Scientist: The target is the ribosomal processing cysteine protease Prp from a Candidatus Fermentithermobacillaceae bacterium: MVRARLLRKPAAVASGRAVLCGYVVEGHAGHGKHGSDIVCAAVSAISQTILFALQDILGESEVECRVEEGDMRVCIAPDKAAEEGPKALLKAFELGMRSIAHSYPQSVRIDDTGH

The starting nanobody, numbered sequentially along its chain, is: QVQLQESGGGLVQAGGSLRLSCAASGNISSIYAMGWYRQAPGKERELVASIKFTGRTLYADSVKGRFTISRDNAKNTVYLQMNSLKPEDTAVYYCAAADLNRGPYNLLYEESYLYWGQGTQVTVSS

Computed backbone of the complex, before any changes:
Amino acid sequence: MVRARLLRKPAAVASGRAVLCGYVVEGHAGHGKHGSDIVCAAVSAISQTILFALQDILGESEVECRVEEGDMRVCIAPDKAAEEGPKALLKAFELGMRSIAHSYPQSVRIDDTGH
Amino acid sequence: QVQLQESGGGLVQAGGSLRLSCAASGNISSIYAMGWYRQAPGKERELVASIKFTGRTLYADSVKGRFTISRDNAKNTVYLQMNSLKPEDTAVYYCAAADLNRGPYNLLYEESYLYWGQGTQVTVSS
Repeated sequence: MVRARLLRKPAAVASGRAVLCGYVVEGHAGHGKHGSDIVCAAVSAISQTILFALQDILGESEVECRVEEGDMRVCIAPDKAAEEGPKALLKAFELGMRSIAHSYPQSVRIDDTGH
Repeated sequence: QVQLQESGGGLVQAGGSLRLSCAASGNISSIYAMGWYRQAPGKERELVASIKFTGRTLYADSVKGRFTISRDNAKNTVYLQMNSLKPEDTAVYYCAAADLNRGPYNLLYEESYLYWGQGTQVTVSS
């Protein structure tokens, strides 16, 4: 089971409204049934592509990226996440992951509780 | 299963220039960035410059404006043009490569570089 956690935090430039500013990808789809390799590839492609694009727009020092016990965490400052480029990239991550979770609900779950 | 071969090191007077080369060979399909680290005697190894397969570059503050990293995709080779050299640039320069299959995927982190060359000496005299 892969879990994609959406990170939302208040942004001053958005009048304190919570904005999507990062994500955590946890677990391995390879624990699932037939088709799990396709899901792992899709999750990895989306998460790596968005990470590299954020780094190219903002620079490596502005993008937190950690790998702990197999979990990949990507986060940027909320005010940066509200800018047009990063905002579009993070929305694309959300839409891509929600699409995979819809198609493979036993292999991917979305966690959007904001913590 | 990736080999990195540095060349171009040597002795140069302060204010001079050198060009380092690093050729990558072997199973290089997952390499997404290459770069240069340096280590002076008694000091920690530090990032000098790095370049992604997209052409985007990253430089240490101490070398910005003096050093230029570039890439020849056809030869799988990266170059470090070092201008306005100072005695403080004296170090062993190591080529390093980052792999898509290994995190943390941040080129500021030494852990992102899975493969390393043997190093080439650069000595800048007063």

Where do they meet?

Colleague: Mainly on a helical surface beside a target strand. In CDR3, binder Y105 rests against target L51, F52 and M72, while N106 and L108 meet target E60. Binder Y32 and L100 flank F52, and K52 and R56 in CDR2 form salt bridges to target D56, with K52 also reaching E60. All structures and binding changes here are computed, not measured.

Scientist: Each step mutates the parent, the best design so far. Do L100F, Y105N and Y109W raise, lower or preserve predicted binding?

Colleague: They lower it sharply. No reliable pose emerges. Asparagine probably cannot replace the binder tyrosine's broad hydrophobic contact, though either enlarged side chain could also contribute.

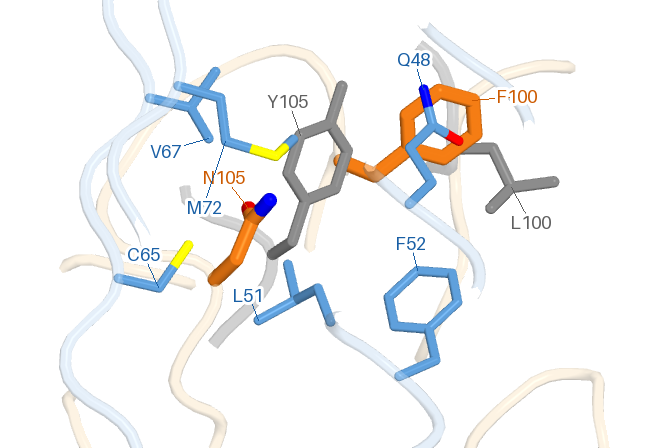
Y105N and L100F near target L51, F52 and M72, with old side chains gray, new ones orange and target residues blue. Only one of the repeated predictions is pictured each time, with dashes for its possible hydrogen bonds; the text follows the consensus of the predictions, so the two can differ.

Scientist: Is a variant with P104A, Y105E and N106D likely to gain or lose affinity?

Colleague: Likely to lose a great deal. Its placement is uncertain, but it plausibly suffers from putting one acid into a greasy patch and another beside target E60.

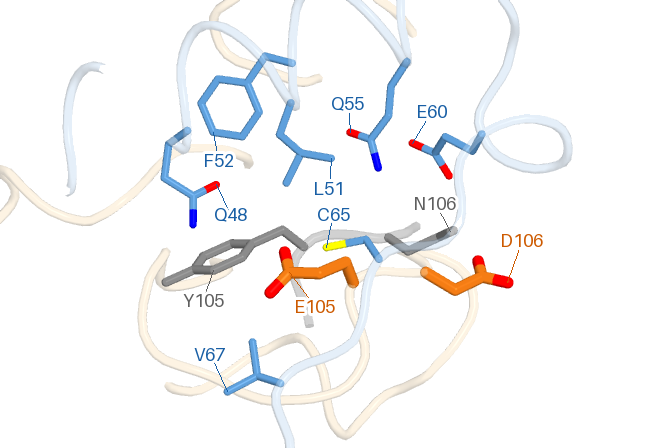
Y105E and N106D near target L51, F52, Q55 and E60.

Scientist: Is binding predicted to be better with Y32F and G103N?

Colleague: No, worse. In the parent, binder Y32 contacts target F52 and G103 grazes target V67. Without a dependable pose for the variant, I cannot blame either mutation.

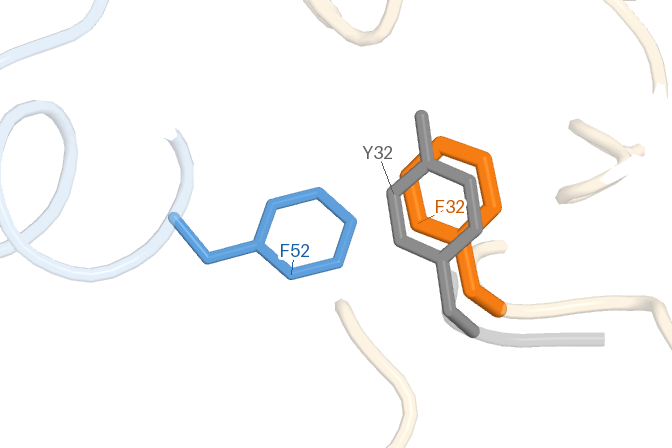
Y32F beside target F52.

Scientist: Is predicted binding lost with L100G and L108I?

Colleague: Yes, it declines steeply, and the binder finds no convincing position. Glycine removes a side chain that lay against target F52, while isoleucine changes the shape facing target E60 and S61. Either could matter.

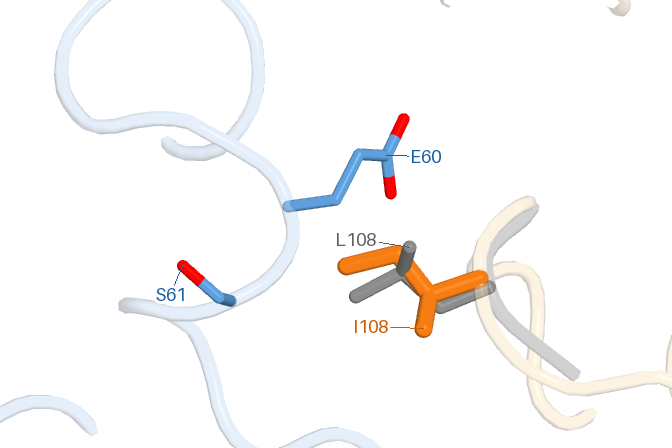
L108I beside target E60 and S61.

Scientist: What do T54I and Y105L do to predicted binding?

Colleague: They raise it, giving a new parent. Binder L105 keeps the backbone hydrogen bond to target Q55 and the contact with L51, but trades F52 and M72 for C65 and V67. Binder G103 now bonds backbone to backbone with V67, E111 pairs with target R66, and L100 reaches target Q48, although binder K52 loses D56. I54 makes no lasting contact, so I suspect the smaller leucine lets CDR3 settle against the strand.

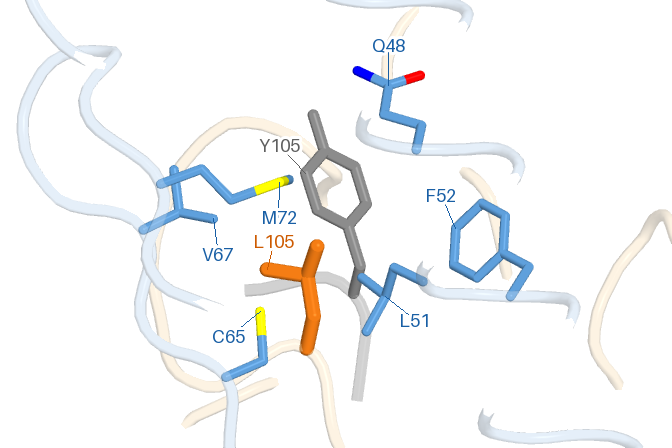
Y105L among target L51, F52, C65, V67 and M72.

Scientist: Should L100V with L105G gain or lose affinity?

Colleague: It is expected to lose heavily, with no trustworthy pose. Glycine strips away the side chain nestled among target L51, C65 and V67, and valine may be too short to span Q48 and F52.

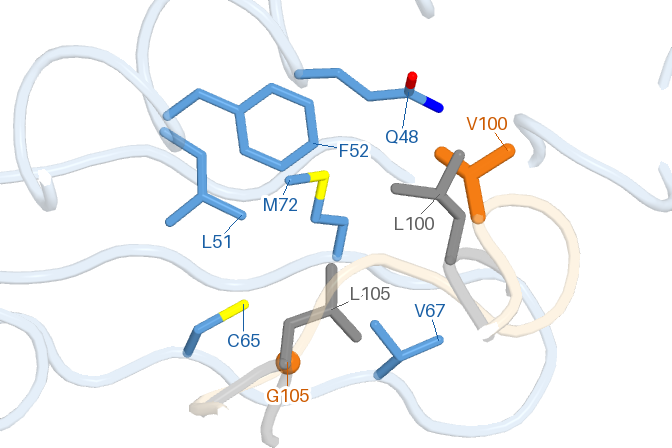
L105G and L100V near target Q48, L51, F52, C65 and V67.

Scientist: Does the modelled binder do better with R102L and E111Y?

Colleague: No, far worse, and its placement is unresolved. Binder R102 only brushes target V67, but E111 supplies the salt bridge to target R66, which tyrosine cannot replace.

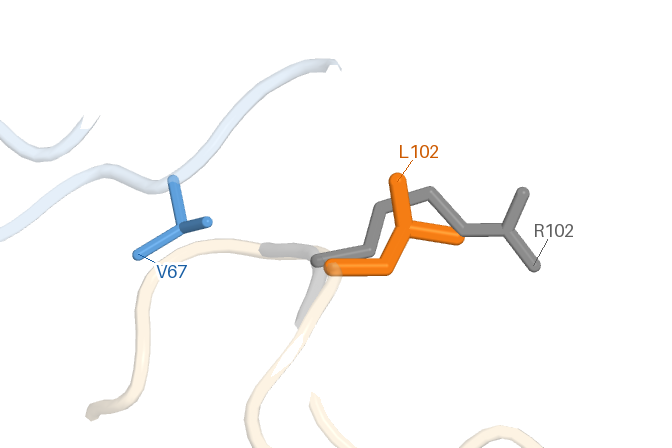
R102L beside target V67.

Scientist: Is binding expected to be lost with L58F, R102L and E111I?

Colleague: Yes, it falls greatly, again without a credible pose. Binder L58 hardly reaches target E60. The changes shared with the previous step, R102L and removal of the acid at 111, are the likelier suspects.

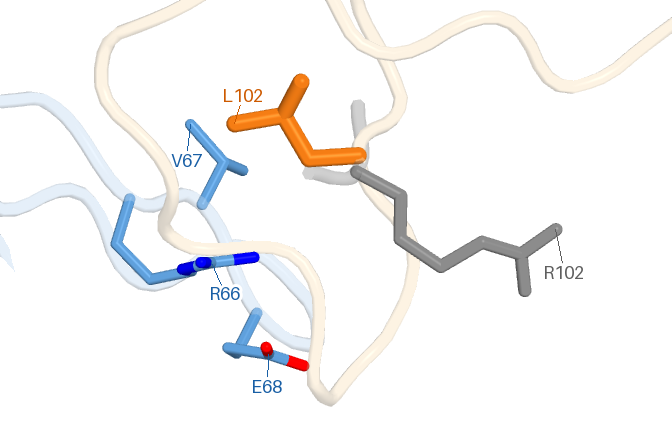
R102L near target R66, V67 and E68, with the variant laid onto the parent's pose.

Scientist: Do N101Y and R102V raise, lower or preserve predicted binding?

Colleague: They lower it. Both original residues skim target V67. Afterward, binder Y101 just grazes target Q48 and V102 has no stable partner. The binder shifts, losing the G103 bond to V67, the L105 contact with C65 and the salt bridge to R66.

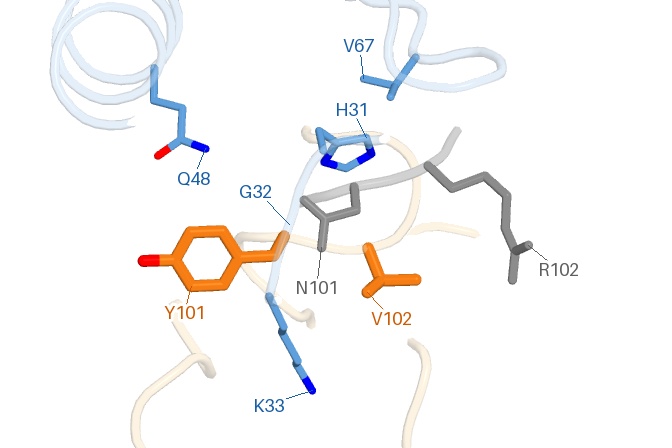
N101Y and R102V near target H31, K33, Q48 and V67.

Scientist: Is affinity likely to rise or fall with N101S and R102G?

Colleague: Likely to fall. Neither new residue holds a contact, and the same links to target V67 and R66 disappear. These binder positions may support the loop's shape despite touching little themselves.

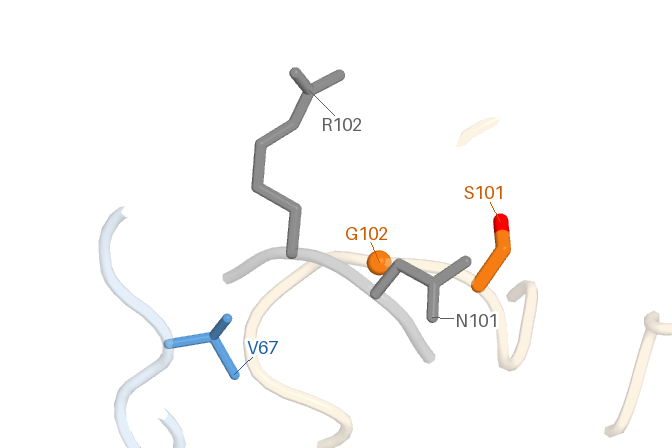
N101S and R102G near target V67.

Scientist: Is predicted binding better with R102K and G103K?

Colleague: Yes, better, and this becomes the parent. The pose shifts, and binder K103 exchanges the backbone bond to target V67 for contact with M72, while K102 has no regular partner. Binder P104 gains target C65, and N106 bonds to the backbone of target V63. Binder L105 swaps C65 and V67 for M72, and L100 leaves Q48. The two lysines' contributions cannot be separated.

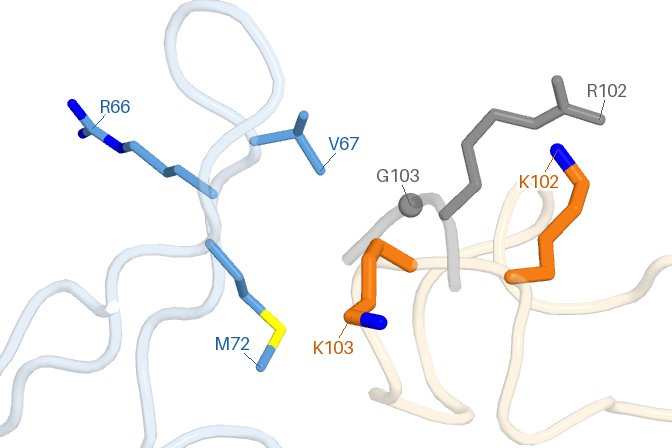
G103K and R102K near target R66, V67 and M72.

Scientist: Is predicted binding lost with I54Y and L107R?

Colleague: No, it is about the same, so the parent stays. Unlike isoleucine, binder Y54 reaches target D56 and hydrogen-bonds to it. R107 turns a faint contact with target E60 into a salt bridge. However, binder K52 trades E60 for D56 and L58 leaves E60, so gains and losses may cancel.

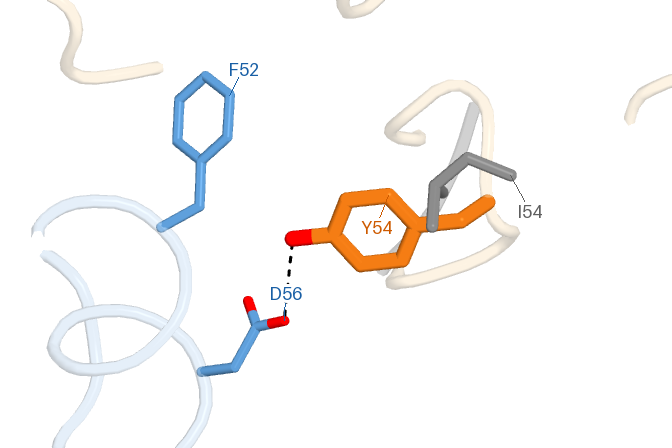
I54Y beside target F52 and D56.

Scientist: How does predicted binding respond to Y32F, I54Y and Y109R?

Colleague: It drops. Binder F32 keeps target F52, and Y54 engages F52 and D56. But R109 scarcely reaches target C65, where tyrosine sat snugly, and binder N106 loses V63 and C65. Arginine may fit poorly so near target R66.

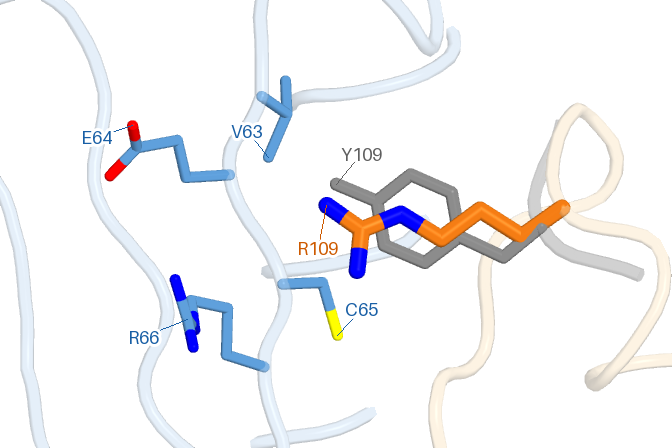
Y109R near target V63, E64, C65 and R66.

Scientist: Are L58H, N106D and Y109H likely to gain or lose affinity?

Colleague: Likely to lose much of it, with no reliable pose. Binder N106 hydrogen-bonds to the backbone of target E60 and V63, and aspartate lacks its side-chain donor. The histidines also replace residues resting against target E60 and C65.

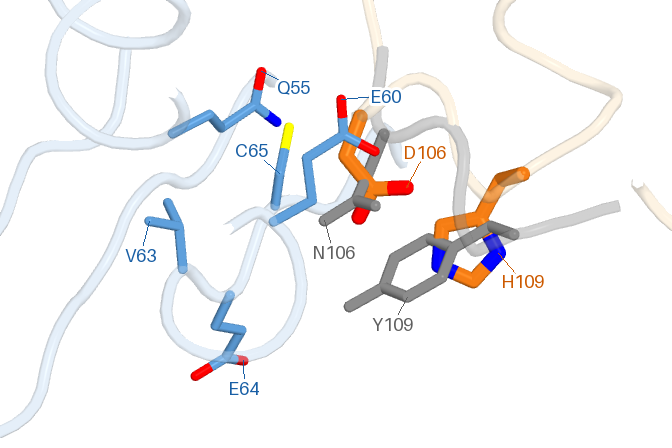
N106D and Y109H near target Q55, E60, V63 and C65.

Scientist: Is the binder predicted to do better with Y32F, I54Y and K103G?

Colleague: Yes, better, making it the parent. In a shifted pose, binder G103 gives up target M72 and restores the backbone bond to V67. Binder F32, F53 and Y54 gather around target F52, Y54 and K52 engage D56, and L100 regains Q48. Y32F and I54Y also appeared in the weaker Y109R variant, so their value seems to depend on the accompanying CDR3.

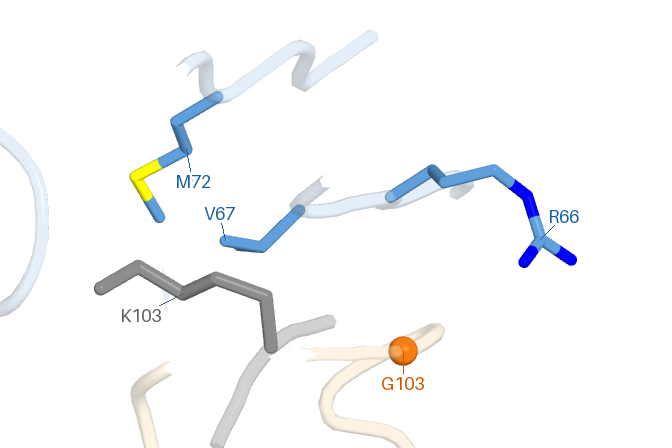
K103G near target R66, V67 and M72.

Scientist: Is predicted binding lost with Y54N and L100Y?

Colleague: Yes, it declines sharply. Binder N54 loses target D56 and only skims F52, while Y100 keeps Q48 but leaves F52. Binder F53 also leaves F52, and the K52 salt bridge to D56 breaks. Dismantling the cover around target F52 probably explains much of the loss.

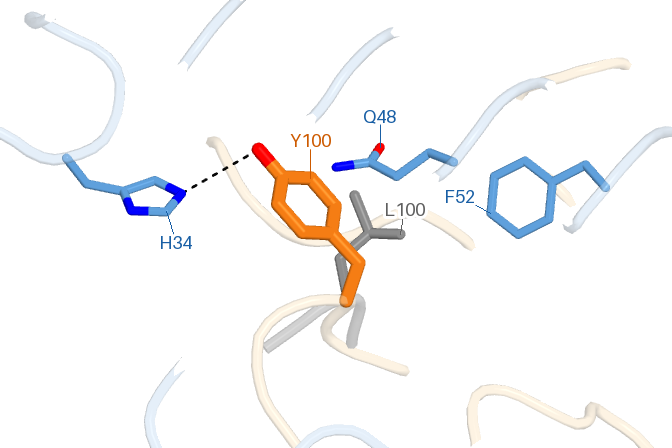
L100Y near target H34, Q48 and F52.

Scientist: Which design is best overall?

Colleague: The one carrying Y32F, T54Y, R102K and Y105L. It is predicted to bind far better than the start, with a moderately confident interface: QVQLQESGGGLVQAGGSLRLSCAASGNISSIFAMGWYRQAPGKERELVASIKFYGRTLYADSVKGRFTISRDNAKNTVYLQMNSLKPEDTAVYYCAAADLNKGPLNLLYEESYLYWGQGTQVTVSS

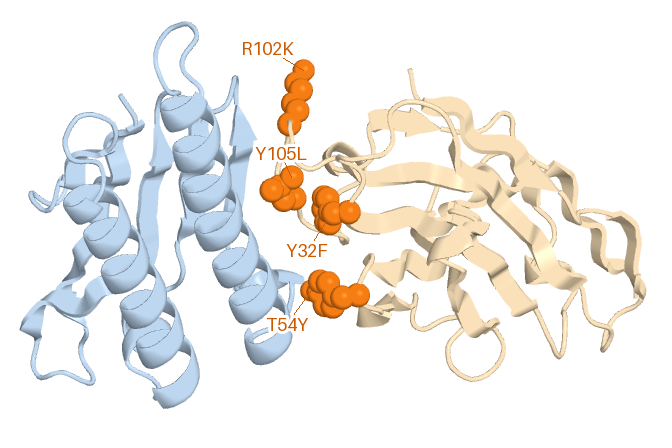
The final complex, with the target pale blue, the binder pale orange and side chains that differ from the start as orange spheres.

Scientist: What does this target want from a binder?

Colleague: The predictions favor hydrophobic cover for target F52, supplied by binder F32, F53, Y54 and L100, and leucine at 105 against target L51, C65 and V67. Around that core, they favor binder K52 and Y54 facing D56, N106 bonding to the E60 backbone, and E111 pairing with R66. Glycine at 103 suits the backbone bond to V67, though lysine served in another pose.

They disfavor replacing binder L100 or Y109, putting glycine or a small polar or acidic residue at 105, placing aspartate at 106, and removing the charge at 102 or 111. Every step combined mutations, so each preference remains an inference.